# Fitting a minibinder to two helices and an acidic loop

How can a small protein grip a surface that is partly greasy and partly charged? The site on this target, a putative NAD(P)H nitroreductase, has two helical stretches bearing Ala70, Ala74, Met83 and Ile87, joined by a loop containing Asp77 and Asp79. A binder must cover the nonpolar patches while offering partners to the polar groups it buries.

Target sequence: MPAPNQTALDFLLSRRSRPAKTLVAPAPDRAALRPLLTAAARTPDHGKLEPWRFIVLEKPALTRLSTLVAELGAGRDLDADQMTKSISQYANADLAVAVIFSPKPSPKIPEIEQIYSAGAACLALLNAALAAGWGANWLSGWASHDPEFRTRGLNLAPQETIAGFIHIGTEKTAPPERPRPDLDAITTWVTD

Starting binder: DKNAPTVDQANKLAKAVHKLMREQRSIIKYDGGRAAAARKELAILEKIHARLGLMKVEAENRQ

Modelled complex:
Amino acid sequence: MPAPNQTALDFLLSRRSRPAKTLVAPAPDRAALRPLLTAAARTPDHGKLEPWRFIVLEKPALTRLSTLVAELGAGRDLDADQMTKSISQYANADLAVAVIFSPKPSPKIPEIEQIYSAGAACLALLNAALAAGWGANWLSGWASHDPEFRTRGLNLAPQETIAGFIHIGTEKTAPPERPRPDLDAITTWVTD
Amino acid sequence: DKNAPTVDQANKLAKAVHKLMREQRSIIKYDGGRAAAARKELAILEKIHARLGLMKVEAENRQ
């Protein structure tokens, strides 16, 4: 039986995402980031396939991605505010980790279960950053689903996708608590 | 840059360019006889829109 860890449970009961727009420098350096990635790499998966990998994006890479997003966004019907929002996700970030779904062919483990594991890695990294005292936010955006962005921006293999971007930095302003789901409405107890 | 646009200037230009882009997209969709010229115009406008988006973010960060 594992020993109770009330401090960890209290963290999970009270944590919330820190919106990326409220994050400022400093971001974690590589030494501070390593234990966060280590924690995320303990994410459960099936068959030890480990169908995820991390791409750490420092400021020069984020600036390059902001320019690519501007180029690709112009080919989409985005208004000026949507365009600015898309560019700002990268241009105004100090550090982001792209969590990559990297599928492993398996006759036993369906792809959907591997996708769930990549999503779990995103949450694990987010929670590790928050537990370490960083502000952090899990974002996607249209660019993460764009094959040209995946190839030109991150040099992903054709079968790889972006499970999410975990933005990490110093919290400037704490967000208010937000409403949480009604547990009774989303929980069914099955006795038979 | 001392000649960089303000947020308001960049925003006004970006909105104007976006409106022109929608006009060209409508021509491409509904007027086959003008579609080739409209695609050329749209390609120019896309480059301008991308640049204005970057300039708007830069201007917001200077405020």
């Amino acid at each position: 039986m594992p020993a109770p860890n009330q401090t960890a449970l209290d963290f999970l009961l009270s944590r919330r995402s820190r919106p990326a727009k409220t994050l400022v420098a400093p971001a974690p350096d590589r030494a501070a980031l390593r234990p966060l990635l280590t924690a995320a790499a303990r994410t459960p998966d099936h068959g030890k396939l480990e169908p995820w990998r991390f791409i750490v994006l420092e400021k020069p890479a984020l600036t390059r991605l902001s320019t690519l997003v501007a180029e690709l966004g112009a080919g989409r019907d985005l208004d000026a505010d949507q365009m600015t929002k898309s560019i700002s996700q990268y241009a105004n970030a100090d550090l982001a980790v792209a969590v990559i779904f990297s599928p492993k062919p398996s006759p036993k483990i369906p792809e959907i279960e591997q996708i769930y594991s990549a999503g779990a890695a995103c949450l694990a990294l987010l929670n590790a950053a928050l537990a370490a005292g960083w502000g952090a936010n899990w974002l996607s955006g249209w660019a993460s689903h764009d094959p040209e962005f995946r190839t030109r921006g991150l040099n992903l293999a054709p079968q790889e996708t972006i499970a999410g971007f975990i933005h990490i930095g110093t919290e400037k302003t704490a967000p208010p608590e937000r409403p949480r789901p009604d547990l009774d409405a989303i929980t069914t107890w099955v006795t038979d | 840059d001392k000649n960089a646009p303000t947020v308001d200037q960049a925003n006004k230009l970006a909105k104007a360019v976006h409106k022109l882009m929608r006009e060209q997209r409508s021509i491409i969709k509904y007027d086959g006889g003008r579609a080739a010229a409209a695609r050329k115009e749209l390609a120019i406008l896309e480059k301008i829109h991308a640049r204005l988006g970057l300039m708007k973010v830069e201007a917001e960060n200077r405020q």

All structures and outcomes here are model predictions, untested by experiment. Residues are numbered along each chain, so those named from 66 upward are the target's, and all lower numbers belong to the 63-residue binder. Each candidate is built on, and compared with, the best design so far, called the baseline.

## Helix 2 and the target's helical face

Does Glu46Met + His49Asp + Ala50Ser + Val57Tyr raise, lower or preserve binding? It sharply lowers predicted binding. In the baseline, these helix 2 residues line the site: Glu46 meets the target's Ala74, His49 the Leu78 backbone and Met83, Ala50 meets Ala70, and Val57 meets Thr84 and Ile87. The candidate has no reliable bound structure. Asp49 may be repelled by the acidic loop, but any of the changes could contribute.

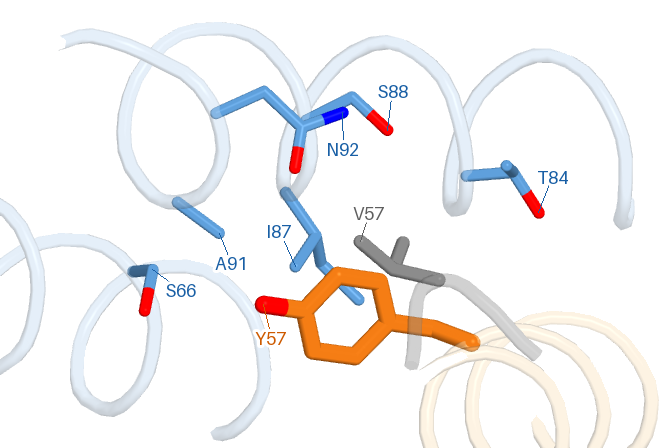
Val57Tyr near the target's Thr84, Ile87 and Ala91, with the old side chain gray, the new one orange and target residues blue. Throughout, dashed lines are the polar contacts of just the one model drawn; a bond that most other predictions lack is treated as absent in the text.

Does Lys15Met + Val57Tyr give better affinity than the baseline? No, predicted affinity is far poorer, and the model cannot place the binder with confidence. Lys15, on helix 1, only grazes the target's Ala80. Suspicion therefore falls on Tyr57, shared with the previous candidate, whose ring may be too large for valine's place against Thr84 and Ile87.

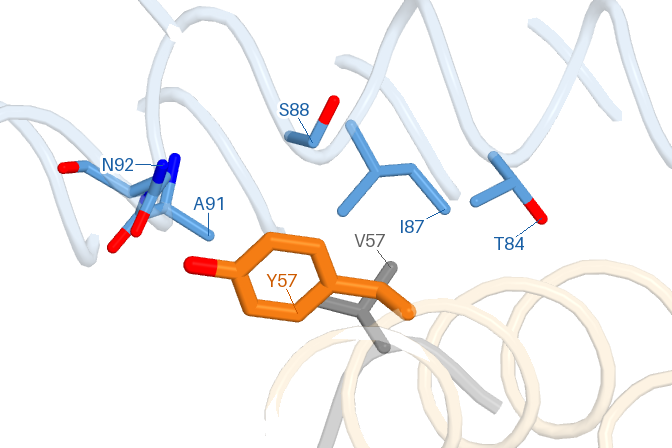
Val57Tyr beside the target's Thr84, Ile87 and Ser88.

Should Lys15Ala + Ala50Gly + Leu54Trp + Asn61Leu be considered a downgrade? Yes, a large predicted downgrade, with no dependable docking. Leu54 normally lies against the target's Thr67, Ala70 and Ile87, where tryptophan may not fit. Glycine can also destabilize a helix, and leucine cannot reproduce Asn61's hydrogen bond to the target's Asn92.

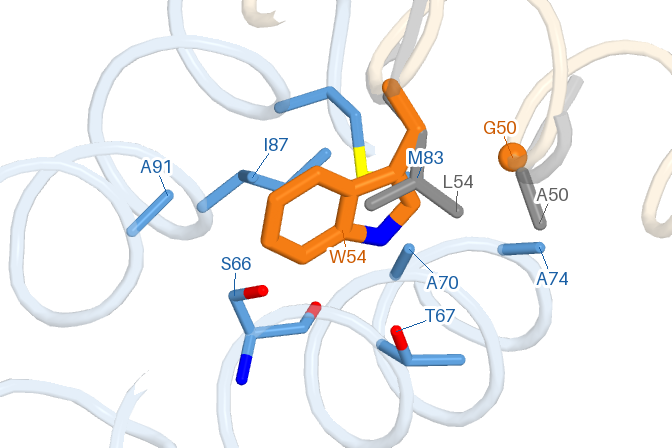
Leu54Trp and Ala50Gly, laid onto the baseline's pose, near the target's Thr67, Ala70 and Ile87.

Does Glu46Asp + Gly53Ser hold the target more tightly? Seemingly not; its predicted grip loosens greatly, leaving no trustworthy complex. Aspartate shortens the side chain that rests on the target's Ala74 and is less suited to a helix. Serine adds a polar group where Gly53 skims the nonpolar Met83 and Ile87. Either could matter.

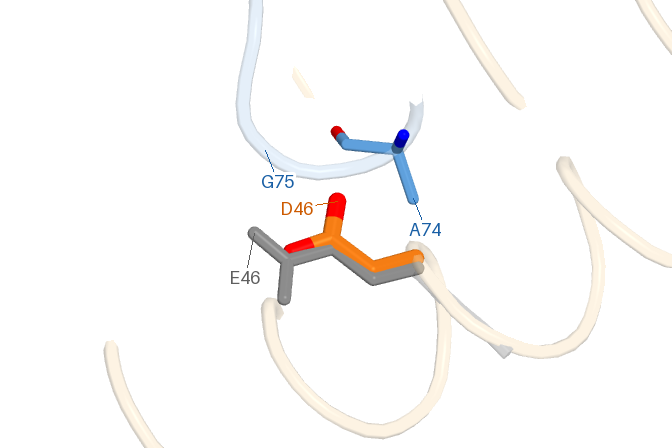
Glu46Asp beside the target's Ala74 and Gly75.

## The Asp77 loop and the ends of the site

What does Ala14Ser + Arg25Glu + Glu46Trp + Glu60Ala do to binding? Predicted binding falls steeply, and the binder's placement becomes uncertain. Arg25, on helix 1, forms a salt bridge with the target's Asp77 and a hydrogen bond to the Ala74 backbone. Glutamate would turn that attraction into repulsion, though bulky Trp46 is another suspect. Ala14 and Glu60 have only marginal contacts to lose.

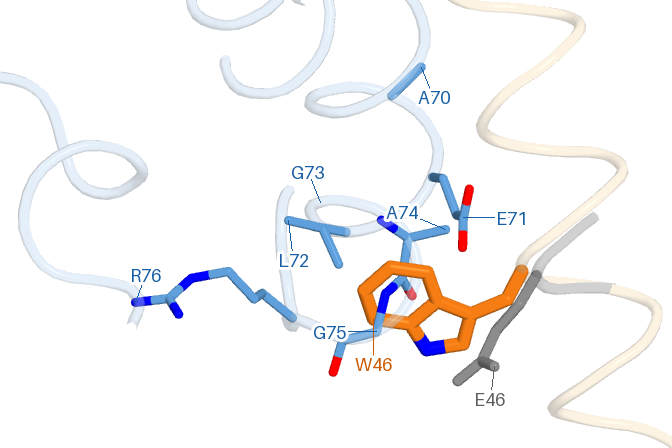
Glu46Trp, laid onto the baseline's pose, near the target's Glu71, Ala74 and Gly75.

Is affinity better with Arg25Tyr + Asn61Tyr? No, it is predicted to be much poorer, with no convincing bound arrangement. Tyrosine lacks arginine's charge for the target's Asp77, and at position 61 it holds its polar group much farther out than the amide that meets Asn92. Both ends of the interface are altered at once.

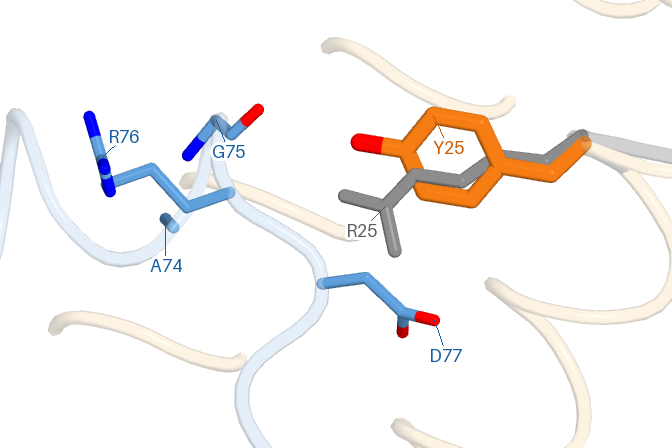
Arg25Tyr, laid onto the baseline's pose, near the target's Ala74 and Asp77.

Is Arg22Gln + Lys56Arg a step down? No, the prediction is essentially a lateral move. Gln22 brushes the target's Asp77 as arginine did, while Arg56 keeps lysine's salt bridge to Asp81 and its contact with Thr84. Similar contacts fit a similar result, and the baseline stays.

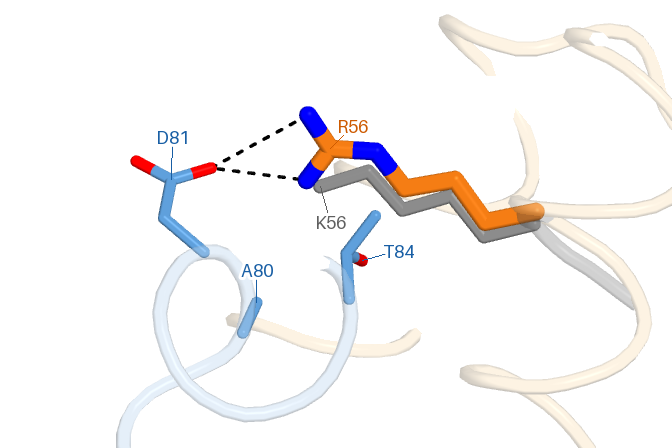
Lys56Arg beside the target's Asp81 and Thr84.

Does Glu46Met + Asn61Gln grip more tightly? Seemingly yes, according to the model. Met46 keeps the contact with the target's Ala74, now with an uncharged side chain that plausibly suits a methyl group better. The longer Gln61 retains the hydrogen bond to Asn92 and adds one to the Ala91 backbone. Their separate contributions are unknown, and both enter the baseline.

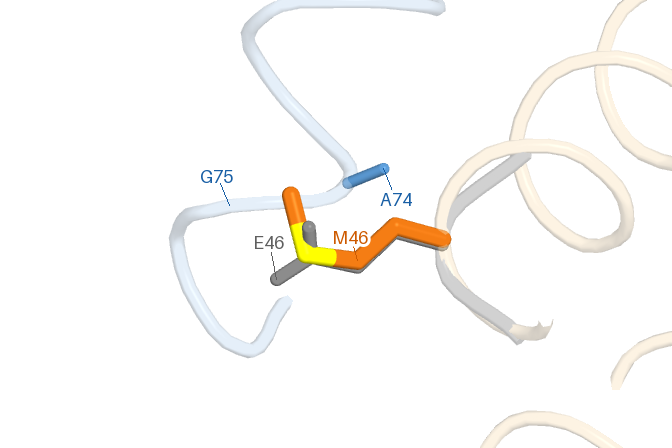
Glu46Met beside the target's Ala74 and Gly75.

Does Ala14Gly + His18Phe + Leu54Met + Glu60Asn strengthen, weaken or preserve binding? It weakens predicted binding. Phe18 still lies along the target's loop but loses histidine's hydrogen bonds to Asp77 and the Leu78 backbone, a likely cost. Met54 keeps leucine's partners, and positions 14 and 60 remain peripheral. Elsewhere, close packing against Asp77 shifts from Arg25 to Arg22, and Lys56 loses a hydrogen bond to Thr84.

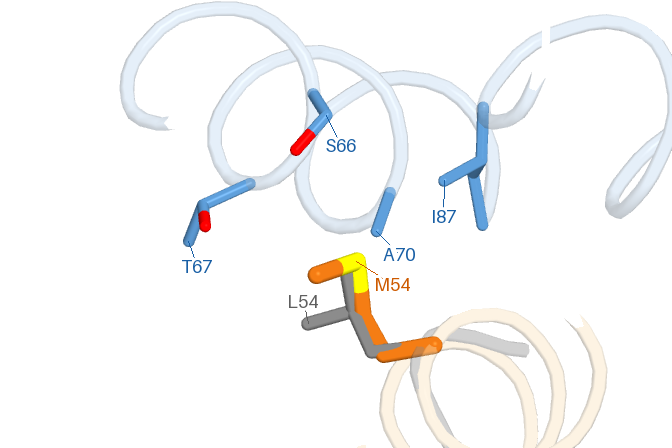
Leu54Met among the target's Thr67, Ala70 and Ile87.

Does Arg22His + Arg25Trp + Met46Val + Gln61Glu improve affinity? No, computed affinity is far poorer, and no clear binding mode emerges. The candidate removes both arginines near the target's Asp77, shortens the side chain at Ala74 and puts a charge beside Ala91 and Asn92. The blame cannot be divided.

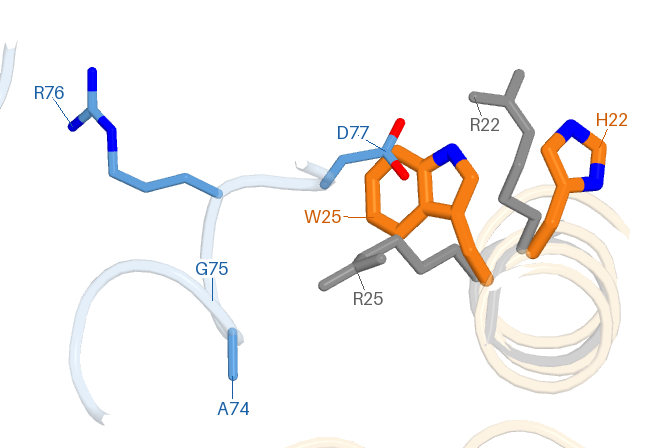
Arg25Trp and Arg22His, laid onto the baseline's pose, near the target's Ala74 and Asp77.

Should Arg22Phe + Gln61Glu count as a downgrade? Yes, a severe predicted one, again without a credible complex. Arg22 has only slight contact with the target's Asp77 and has tolerated glutamine, so Glu61 is the likelier cause. A carboxylate cannot donate a hydrogen bond to a backbone carbonyl such as Ala91's. Phe22 may still contribute.

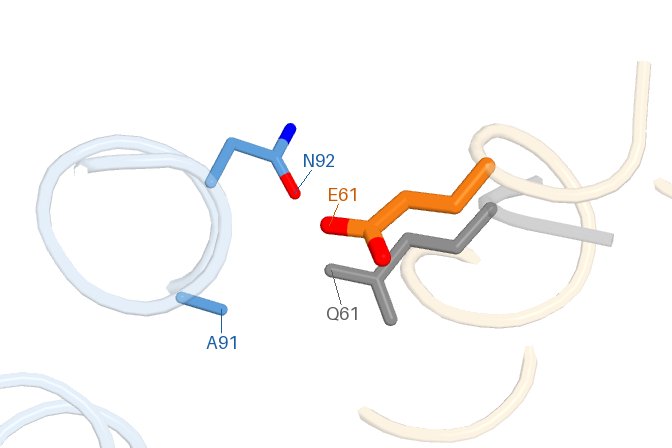
Gln61Glu beside the target's Ala91 and Asn92.

## The middle of helix 2 and its surroundings

Does Ala4Asp + His49Tyr + Arg51Lys + Glu60Met hold on more tightly? Seemingly yes; the modelled grip tightens. Tyr49 keeps histidine's contacts with the target's Met83 and Leu78 backbone, adds Ala74, and hydrogen-bonds to the Asp79 and Ala80 backbone too. Its ring and hydroxyl appear to suit this mixed surface. Met60 settles against Thr84, which glutamate only grazed, although Leu54 loses Ile87. Positions 4 and 51 make no lasting target contact. No single change is isolated, and all four carry forward.

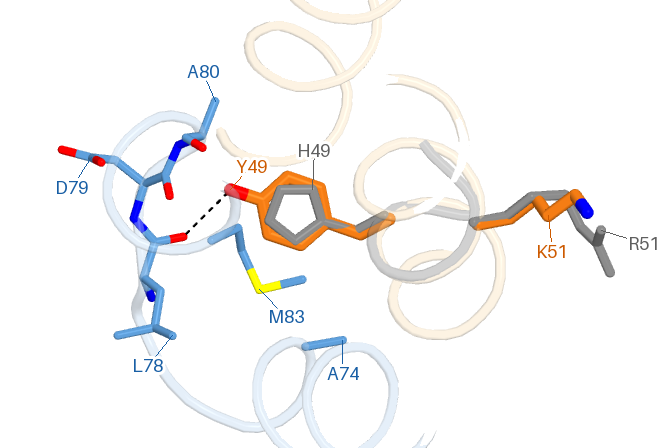
His49Tyr and Arg51Lys, shown with the target's Ala74, Leu78, Asp79, Ala80 and Met83.

How does Arg22His + Arg25His affect binding? It greatly lowers predicted binding, and the docking becomes unreliable. In this baseline both arginines form salt bridges with the target's Asp77, and Arg25 also bonds to the Ala74 and Arg76 backbone. Histidine, shorter and mostly neutral, probably cannot do this work.

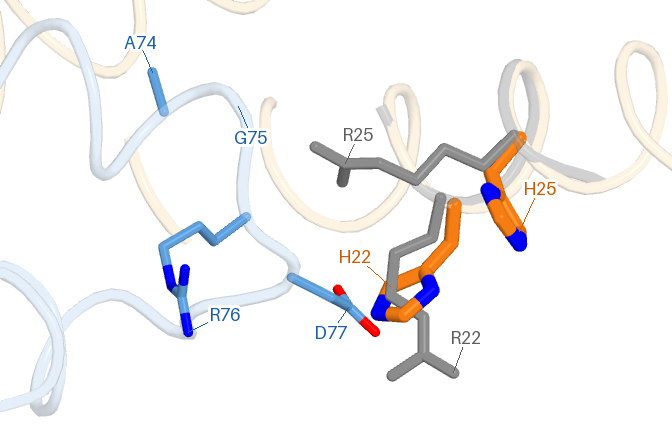
Arg25His and Arg22His, laid onto the baseline's pose, near the target's Ala74, Arg76 and Asp77.

Does Tyr49Phe + Gly53Asp + Leu54Val + Gln61Glu offer better affinity? No, expected affinity is far poorer, with no well-defined complex. Phe49 lacks the hydroxyl that can bond to the target's loop backbone, Asp53 brings charge near Ile87, and Val54 has less reach toward Thr67 and Ala70. Glu61 also recurs, so each change is suspect.

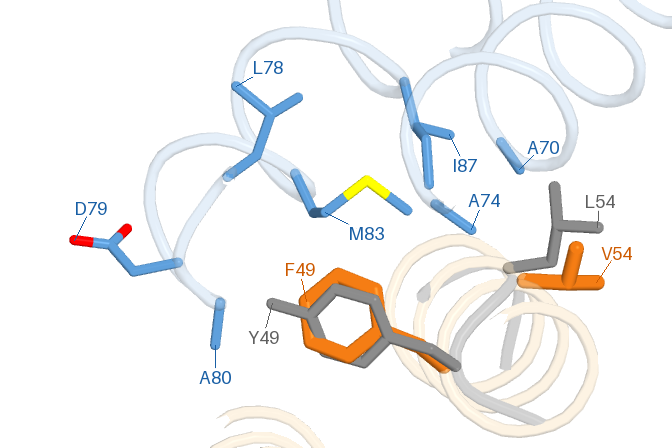
Tyr49Phe and Leu54Val, laid onto the baseline's pose, near the target's Ala70, Leu78, Met83 and Ile87.

Is Ala50Val + Gln61Asn a downgrade? No, it is predicted to be about level, and the baseline stands. Val50 extends alanine's contact with the target's Ala70 to Glu71, while Asn61 keeps Asn92 but gives up the Ala91 backbone. His18 engages Asp77 more fully and Leu54 regains Ile87, but Lys56 loses its salt bridge to Asp81. Gains and losses may cancel.

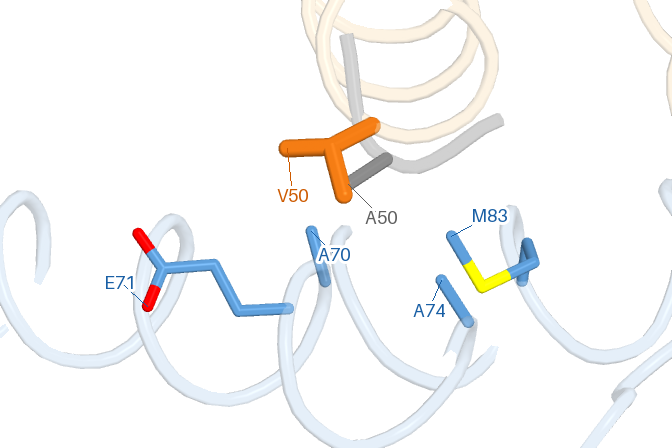
Ala50Val near the target's Ala70 and Glu71.

Does Gly53Gln + Met60Lys tighten the hold? Seemingly not; the predicted grip is much looser. Gln53 actually gains contacts, touching the target's Ala80 and Met83 and hydrogen-bonding to Thr84, and Arg22 presses against Asp77. However, Lys60 abandons methionine's contact with Thr84, and the Lys56 salt bridge to Asp81 disappears. These contacts do not readily explain so large a drop.

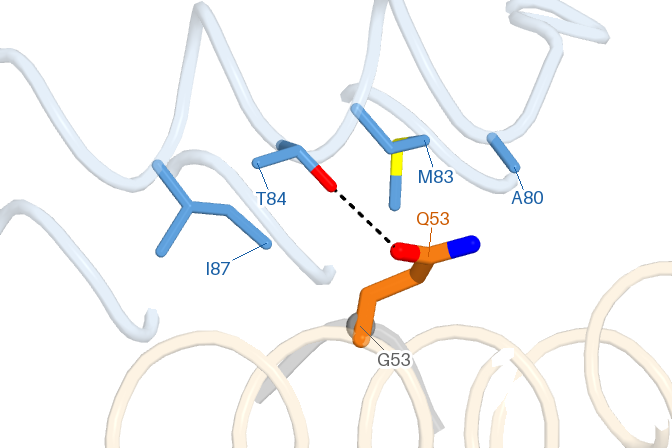
Gly53Gln among the target's Ala80, Met83, Thr84 and Ile87.

Does Pro5Leu + Ala50Val raise, lower or preserve binding? It raises predicted binding, and both changes are kept. Val50 again covers the target's Ala70 and Glu71, this time with Gln61 retained. His18 gains a bond to the Asp77 backbone and Leu54 recovers Ile87, while Lys56 loses Asp81. Valine's extra surface plausibly helps, but an indirect effect of Leu5, in a loop with no steady target contact, cannot be excluded.

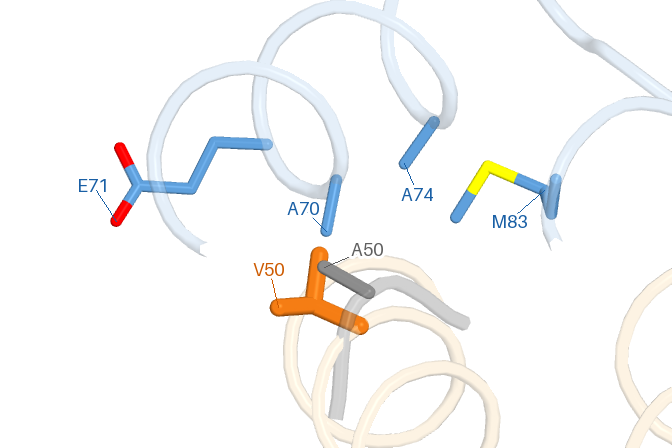
Ala50Val with the target's Ala70, Glu71, Ala74 and Met83.

## What this target wants

The best design carries Ala4Asp + Pro5Leu + Glu46Met + His49Tyr + Ala50Val + Arg51Lys + Glu60Met + Asn61Gln. It is predicted to bind far better than the start, with a confidently modelled interface.

Final binder: DKNDLTVDQANKLAKAVHKLMREQRSIIKYDGGRAAAARKELAILMKIYVKLGLMKVEAMQRQ

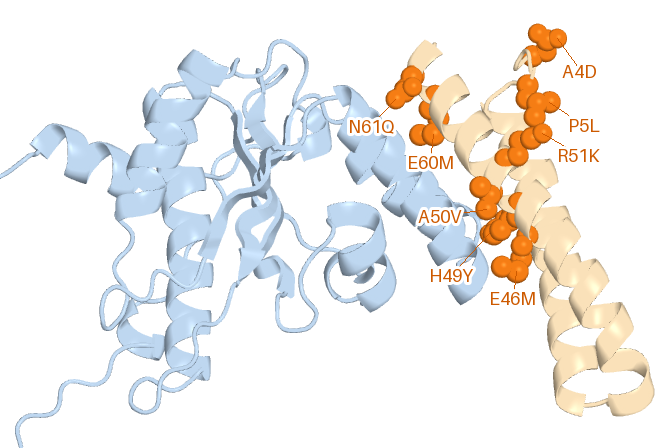
The final complex, with the target pale blue, the binder pale orange and side chains that differ from the start as orange spheres.

At the target's acidic loop, the predictions favor hydrogen-bond donors and positive charge: binder His18 and Arg25 for Asp77 and the nearby backbone, and Tyr49 to span the loop backbone and Met83. Along the target's helices they favor moderately sized nonpolar side chains: Met46 at Ala74, Val50 at Ala70, Leu54 and Val57 around Ile87, and Met60 at Thr84, alongside Lys56. At the far end they favor a neutral amide, with Gln61 reaching both Ala91 and Asn92.

The predictions argue against replacing Arg25 or Gly53, removing His18's hydrogen bonds, placing large rings at 46, 54 or 57, and putting acids at 49 or 61. Because every candidate combines changes, these preferences are inferences from groups of changes.